Shaping a nanobody against Streptomyces HPr

The starting design is a nanobody (VHH) modelled against the phosphocarrier protein HPr from an unclassified Streptomyces. Its structures are all predictions, and each verdict on binding is computed from the predicted interface, not measured.

Target sequence: MPERHATVLCSQGLHARPAAAFARAAAETSHRITVRRTDGNPVSGSSTLMLMSLGLKEGEQVVLASDDETAGPALDHLAALLATELDGQ

Starting nanobody: EVQLVESGGGLVQPGGSLRLSCAASDYTFSSRDMGWYRQAPGKGREFVAAITPGGIPYYADSVKGRFTISRDNSKNTVYLQMNSLRAEDTAVYYCAADGLGGVFGLYWGQGTQVTVSS

Folding the sequences together gives this model.
């Protein structure tokens, strides 16, 4: 299962607007994407509410994963998005 | 559009219990992740609990073991059973619903006040 480690660089953390932007991008990949804290349980990467449940703040690390062996490029893209503000764009 | 109406808030002594309800006007309720958030004066909204369509619950560390989220899809309702309440649980509690079908914003209720005071 491909995985990518990423750091949240949203200055206000992964609150409602950035979470929604990420969820939209994850859904658009057409892969099953999960997101978790390093030591936490995964949530669906296409669920805004569940992403917010992780309580991610600026500087915190996450693991992006998929059970789809072809998802590597999609995970790279999503990891890069976490380095932006994701502010409803 | 989803409309969410919270009820069940009130004044309770420390150690007491309350059960919050959130009724949804949404025909697709059974397909949505649902959650509870709270906001104390002067603070931002804080995650409390969430529940998947299949009934898998998630909790903030501060409420684990004291709060239980549940849902009744036949009534389009999500519940929050709050036990062993503490003063720090005082807040406005908001029901939230996840979007579906390309909608990624959340729907929020108007909130219900919970006050834990001796």
């Amino acid at each position: 299962m491909p995985e990518r480690h990423a750091t949240v660089l949203c200055s206000q953390g992964l609150h409602a607007r950035p979470a929604a932007a990420f969820a939209r991008a994850a859904a658009e990949t057409s892969h099953r994407i999960t997101v978790r804290r390093t030591d936490g349980n995964p949530v669906s990467g296409s669920s805004t509410l569940m992403l917010m449940s992780l309580g991610l703040k600026e500087g915190e690390q996450v693991v992006l994963a998929s059970d789809d062996e072809t998802a590597g490029p999609a995970l790279d893209h999503l990891a890069a998005l976490l380095a932006t503000e994701l502010d409803g764009q | 559009e989803v409309q969410l109406v919270e009820s069940g808030g009130g004044l309770v002594q420390p150690g007491g219990s309350l059960r919050l309800s959130c009724a949804a006007s949404d025909y697709t309720f059974s397909s949505r992740d649902m959650g509870w958030y709270r906001q104390a004066p002067g603070k931002g909204r804080e995650f409390v609990a969430a529940i998947t369509p299949g009934g898998i619950p998630y909790y903030a560390d501060s409420v684990k073991g004291r709060f239980t989220i549940s849902r009744d899809n036949s009534k389009n309702t999500v519940y929050l059973q709050m036990n062993s309440l503490r003063a720090e649980d005082t807040a406005v509690y908001y029901c939230a619903a996840d979007g579906l079908g390309g909608v990624f914003g959340l729907y929020w209720g108007q909130g219900t006040q919970v006050t834990v005071s001796s």

Residues are numbered sequentially along each chain, without an antibody numbering scheme. The nanobody sits over the target's stretch from Ser47 to Ser53. Its CDR3 supplies Asp98, which hydrogen-bonds to the start of that stretch, Leu106, which packs beside it, and Phe104, which reaches a neighbouring helix. Asp33 in CDR1 and Ala50 and Tyr58 in CDR2 gather around the target's Met50. From the framework, Tyr37 hydrogen-bonds to the backbone of target Leu49 and touches Met52, while Phe47 rests on target Ser53.

Every substitution is in the nanobody, and each mutant is compared with the parent sequence, meaning the best design up to that point.

1. What happens on changing aspartate 33 to glutamine and phenylalanine 104 to asparagine? The mutant ranks far lower. In the parent, Asp33 hydrogen-bonds to target Ser47 and touches Met50, while Phe104 lies against target Ala20, Ala23, Arg24 and Ala27. A small polar amide seems ill suited to that alanine-rich surface, but the mutant has no reliable pose, and either substitution could be responsible.

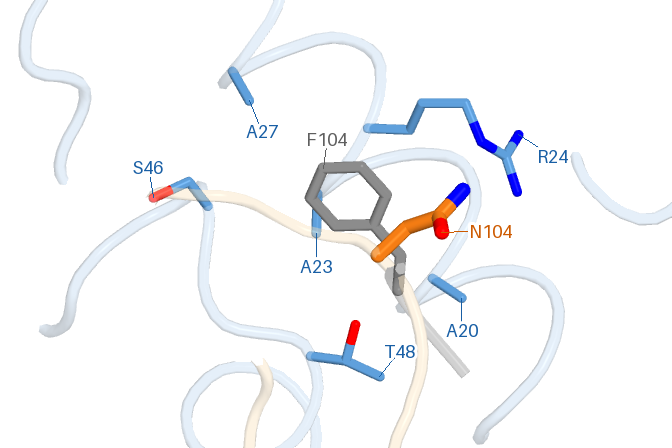
Phenylalanine 104 to asparagine, with the old side chain in gray, the new one in orange and target residues, including Ala20, Ala23, Arg24 and Ala27, in blue. The close-ups each come from a single predicted structure, whose polar contacts are dashed; the discussion ignores those that don't recur across predictions.

2. How does leucine 106 to tryptophan fare in CDR3? It is predicted to impair binding. Leu106 nestles against target Thr48, Leu49 and Met52, whereas the tryptophan mutant cannot be placed with confidence. The indole is probably too bulky for this spot.

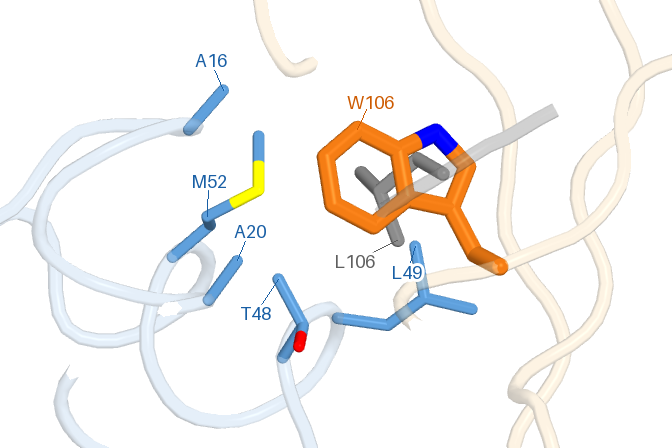
Leucine 106 to tryptophan, near target Thr48, Leu49 and Met52.

3. What about tyrosine 58 to phenylalanine together with phenylalanine 104 to leucine? This pair ranks lower. It removes the hydroxyl from the ring touching target Met50 and the aromatic ring from the target's alanine-rich helix. No dependable pose results, and the two effects cannot be separated.

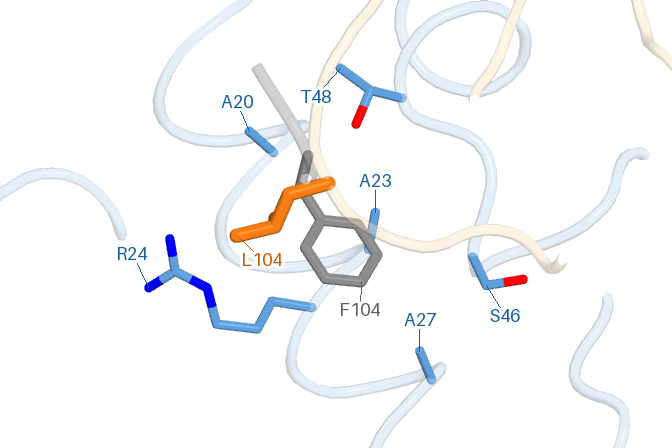
Phenylalanine 104 to leucine, beside target Ala20, Ala23, Arg24 and Ala27.

4. What does tyrosine 58 to leucine do in CDR2? The ranking hardly moves, so the parent stays. Leucine gives up tyrosine's packing on target Met50 and only grazes target Ser53, suggesting that an aromatic ring is dispensable here.

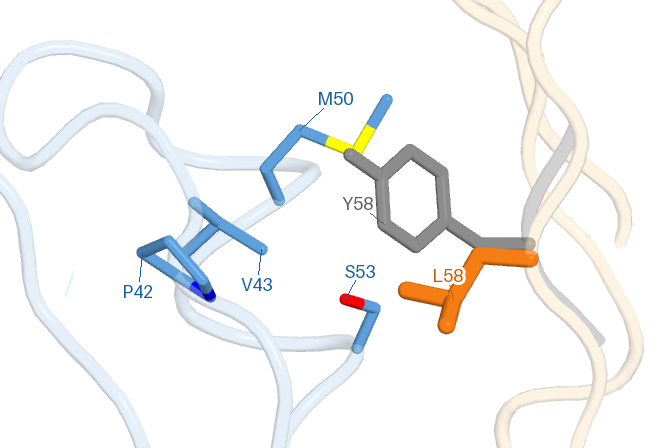
Tyrosine 58 to leucine, with target Val43, Met50 and Ser53.

5. How does phenylalanine 104 to histidine compare? Predicted binding is impaired. Phe104 covers the target's alanine-rich helix and hydrogen-bonds through its backbone to Thr48, but histidine yields no trustworthy pose. Since this substitution stands alone, it suggests that the site prefers a larger, less polar ring.

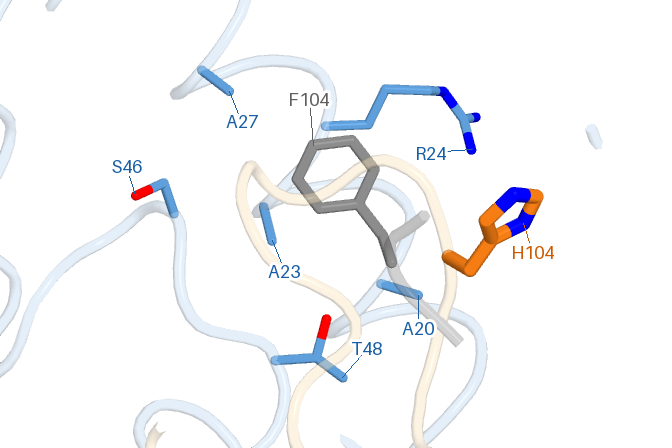
Phenylalanine 104 to histidine, facing target Ala20, Ala23, Arg24 and Ala27.

6. What follows from alanine 50 to glycine combined with leucine 106 to serine? The mutant ranks far below the parent. The nanobody loses the methyl group against target Met50 and the hydrophobic side chain against Thr48, Leu49 and Met52. Its placement becomes uncertain, plausibly through lost nonpolar packing, though each substitution's share is unknown.

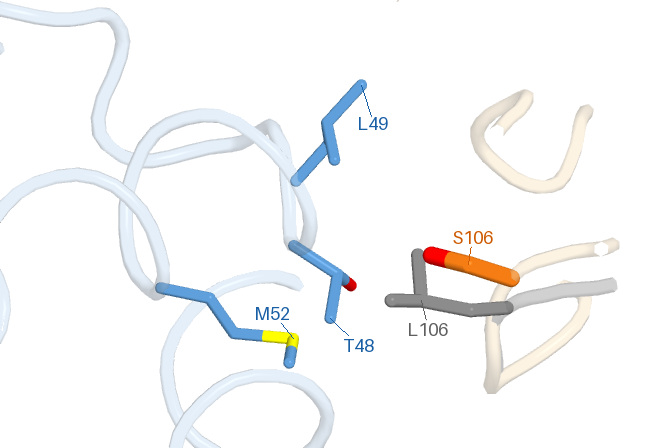
Leucine 106 to serine, beside target Thr48, Leu49 and Met52.

7. What is the effect of aspartate 33 to glutamate in CDR1? It ranks about level and is not adopted. The longer acid still packs on target Met50 but loses the hydrogen bond to Ser47, so that bond appears not to be essential.

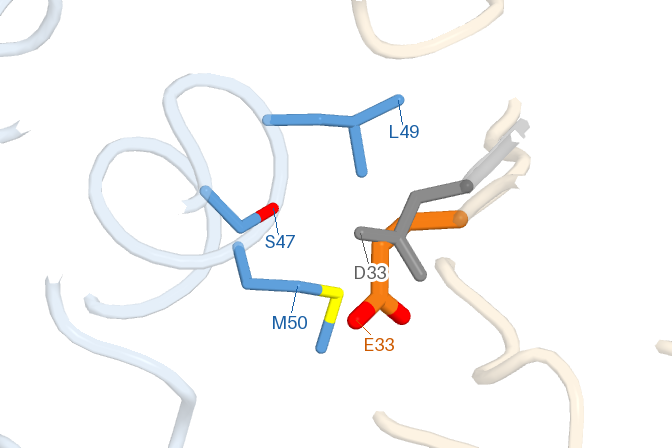
Aspartate 33 to glutamate, near target Ser47, Leu49 and Met50.

8. And aspartate 98 to asparagine, in CDR3? This is predicted to improve binding, and the mutant becomes the parent sequence. Asparagine keeps the hydrogen bonds to target Ser47 and the backbone of Thr48 and Leu49, and still packs on Leu49, though no longer on Ser47. The contacts alone do not explain the gain, but a neutral amide may be cheaper to bury than a charged carboxylate.

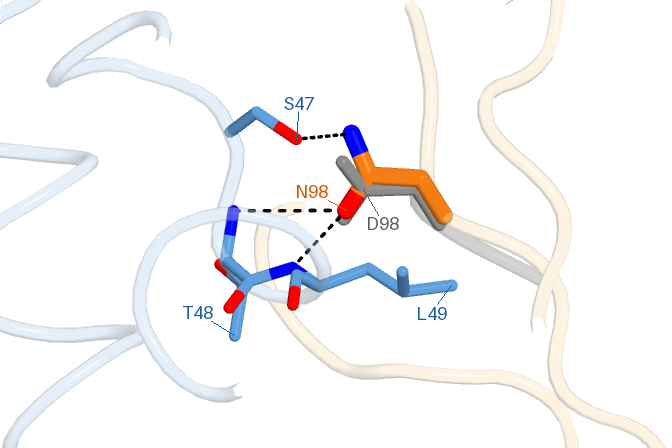
Aspartate 98 to asparagine, with target Ser47, Thr48 and Leu49.

9. Where does aspartate 33 to phenylalanine leave the design? It ranks much lower. Aspartate meets target Ser47 and Met50, while phenylalanine gives no convincing pose. Because glutamate is tolerated without the Ser47 bond, the ring's bulk or the missing charge is a likelier cause than loss of that bond.

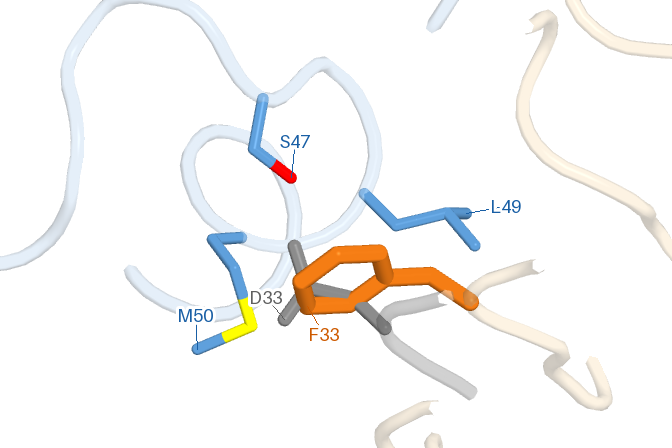
Aspartate 33 to phenylalanine, near target Ser47, Leu49 and Met50.

10. How do tyrosine 58 to phenylalanine and leucine 106 to glutamine act together? They are predicted to impair binding severely. In the current parent, Tyr58 touches target Val43 as well as Met50, and Leu106 meets Thr48, Leu49 and Met52. The mutant has no secure placement. Glutamine may be too polar for its surroundings, but neither substitution is tested alone.

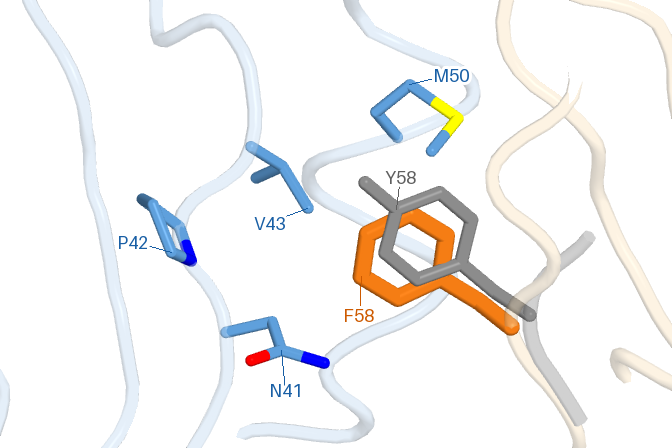
Tyrosine 58 to phenylalanine, among target Asn41, Pro42, Val43 and Met50.

11. What comes of tyrosine 58 to methionine with phenylalanine 104 to tyrosine? The mutant ranks much like the parent, which is retained. Met58 keeps the contact with target Val43 and trades Met50 for Ser53. Tyr104 reproduces phenylalanine's helix packing and backbone bond to target Thr48, consistent with a six-membered aromatic ring suiting this surface.

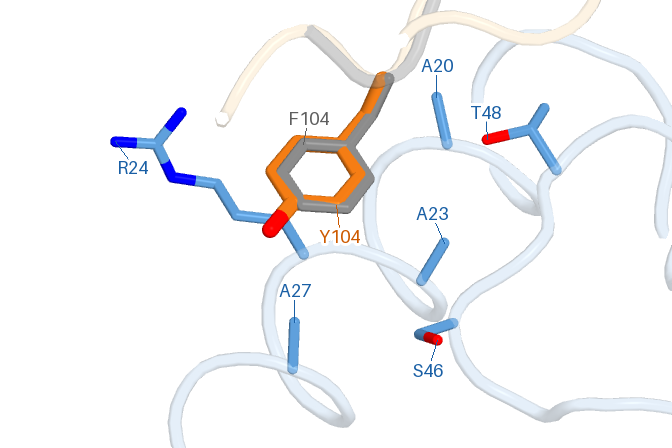
Phenylalanine 104 to tyrosine, with target Ala20, Ala23, Arg24, Ala27 and Thr48.

12. What does alanine 96 to phenylalanine bring to the base of CDR3? The ranking falls. Both side chains merely brush target Leu49, so the contacts offer no explanation. The ring may crowd the nanobody's own structure.

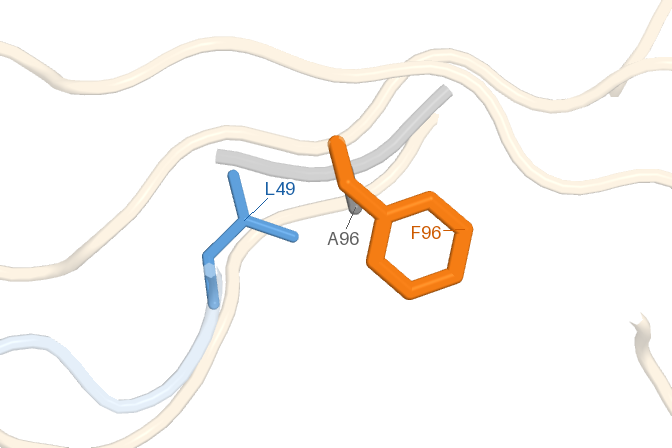
Alanine 96 to phenylalanine, near target Leu49.

13. How does tyrosine 58 to arginine perform? It ranks higher and joins Asn98 in the parent sequence. Arginine keeps the packing on target Val43, gives up Met50 and gains a hydrogen bond to target Ser53. Leucine and methionine also reach that serine without bringing a gain, so arginine's advantage probably lies in its hydrogen-bonding tip.

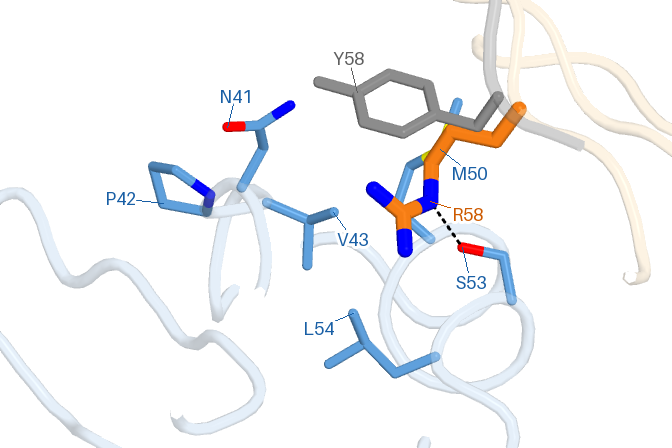
Tyrosine 58 to arginine, with target Val43, Met50 and Ser53.

14. What happens with glycine 35 to asparagine, at the end of CDR1? Predicted binding is greatly impaired. Gly35 only skims target Leu49, and the asparagine mutant finds no reliable pose. The absence of a side chain may be what leaves room for the target's leucine.

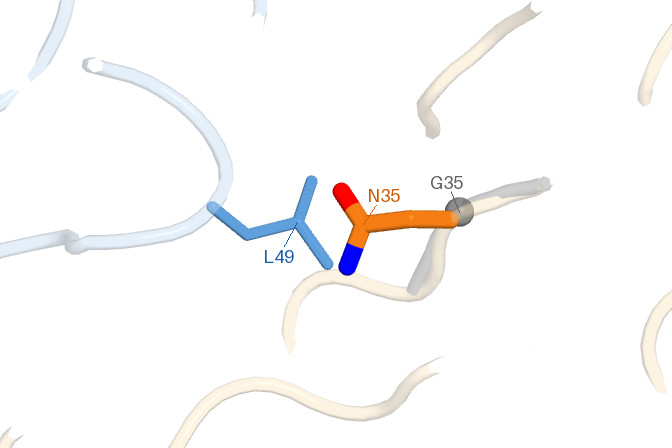
Glycine 35 to asparagine near target Leu49, with the mutant overlaid on the parent's pose.

15. What about alanine 50 to threonine and threonine 52 to tyrosine, both in CDR2? The ranking is essentially unchanged, and neither is kept. Thr50 adds target Leu49 to alanine's contact with Met50. Tyr52 packs on target Met50, which threonine scarcely reaches, and hydrogen-bonds to the backbone of Ser44. The nanobody's Tyr37 also gains packing on Leu49. Extra contacts need not mean better predicted binding.

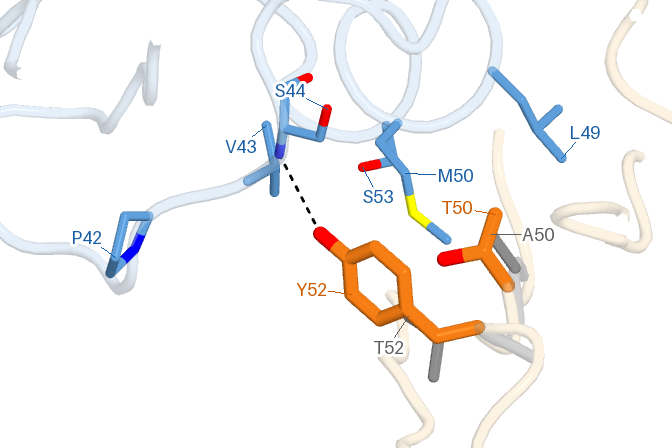
Alanine 50 to threonine and threonine 52 to tyrosine, with target Ser44, Leu49 and Met50.

16. How does CDR3 respond to alanine 97 to aspartate plus phenylalanine 104 to tyrosine? The mutant ranks far lower. Asp97, like alanine, makes only glancing contact with target Leu49. Tyr104 loses target Ala20 but keeps the other helix contacts and the Thr48 bond. As tyrosine is tolerated in mutant 11, the new charge at the loop's base is the likelier cause, though it is not isolated.

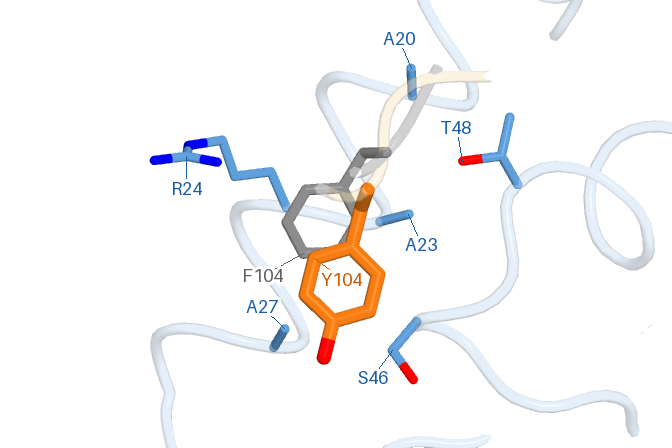
Phenylalanine 104 to tyrosine, alongside target Ala20, Ala23, Arg24 and Ala27.

17. What results from glycine 35 to serine with phenylalanine 104 to isoleucine? A large impairment of binding is predicted. Serine adds a side chain near target Leu49, isoleucine replaces the ring lying on the alanine-rich helix, and the pose becomes unreliable. Both positions have proved sensitive on their own, so either could account for the drop.

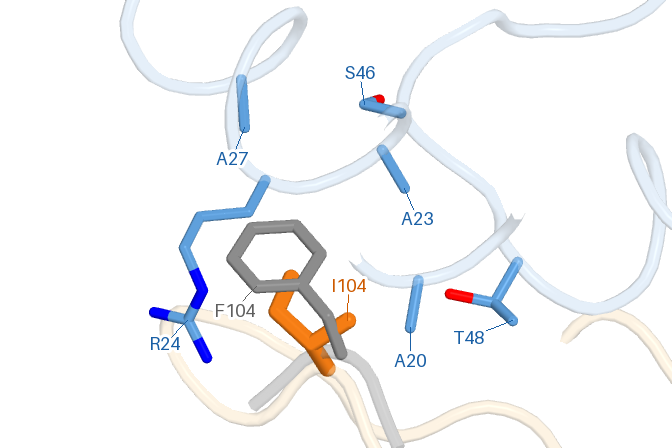
Phenylalanine 104 to isoleucine, facing target Ala20, Ala23, Arg24 and Ala27.

18. What do proline 53 to serine in CDR2 and leucine 106 to valine in CDR3 do? Together they rank higher, and both are carried forward. Neither proline nor serine at position 53 touches the target consistently. Val106 keeps target Thr48 and Leu49 but lets go of Met52, while the nanobody's Arg58 gains packing on Met50. A smaller hydrophobic residue or a more flexible CDR2 might let the nanobody settle better, but neither can be credited alone.

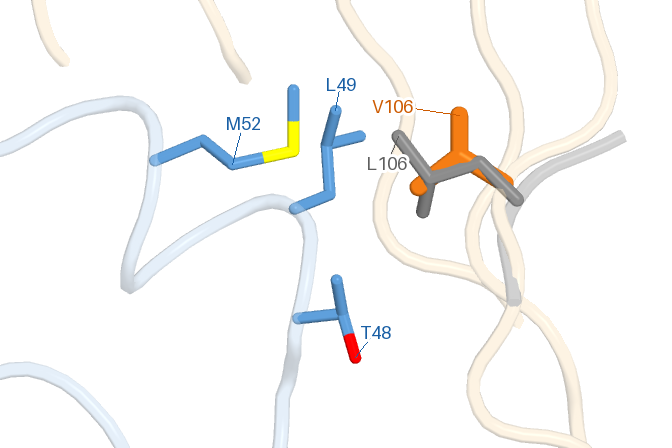
Leucine 106 to valine, beside target Thr48, Leu49 and Met52.

This mutant is the best design overall, carrying proline 53 to serine, tyrosine 58 to arginine, aspartate 98 to asparagine and leucine 106 to valine. It ranks far above the starting design, and its predicted interface is moderately confident.

Final nanobody: EVQLVESGGGLVQPGGSLRLSCAASDYTFSSRDMGWYRQAPGKGREFVAAITSGGIPRYADSVKGRFTISRDNSKNTVYLQMNSLRAEDTAVYYCAANGLGGVFGVYWGQGTQVTVSS

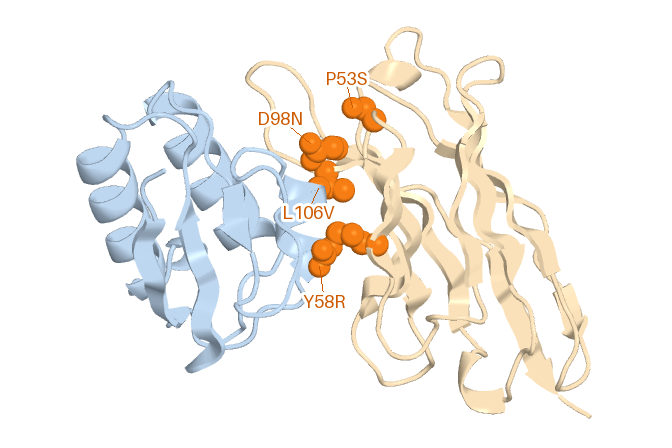
The whole final complex, with the target in pale blue, the nanobody in pale orange and side chains that differ from the start as orange spheres.

What does this target want from a binder? The predictions favor hydrogen bonds to its Ser47 and the backbone of Thr48 and Leu49, supplied better by asparagine than aspartate at nanobody position 98. They favor phenylalanine, or possibly tyrosine, at 104 against the alanine-rich helix, and a modest hydrophobic residue such as valine or leucine at 106. Arginine suits position 58, where it packs on target Val43 and Met50 and hydrogen-bonds to Ser53.

Around these, the favored design surrounds target Met50 with an acidic residue at 33, Ala50 and Thr52, while framework Tyr37 and Trp108 cover target Met52 and Phe47 rests on target Ser53. The predictions favor keeping Gly35 and Ala96, and argue against bulky rings at 33, 96 or 106 and histidine at 104. On evidence from paired substitutions only, they also discourage non-aromatic residues at 104, polar ones at 106 and aspartate at 97.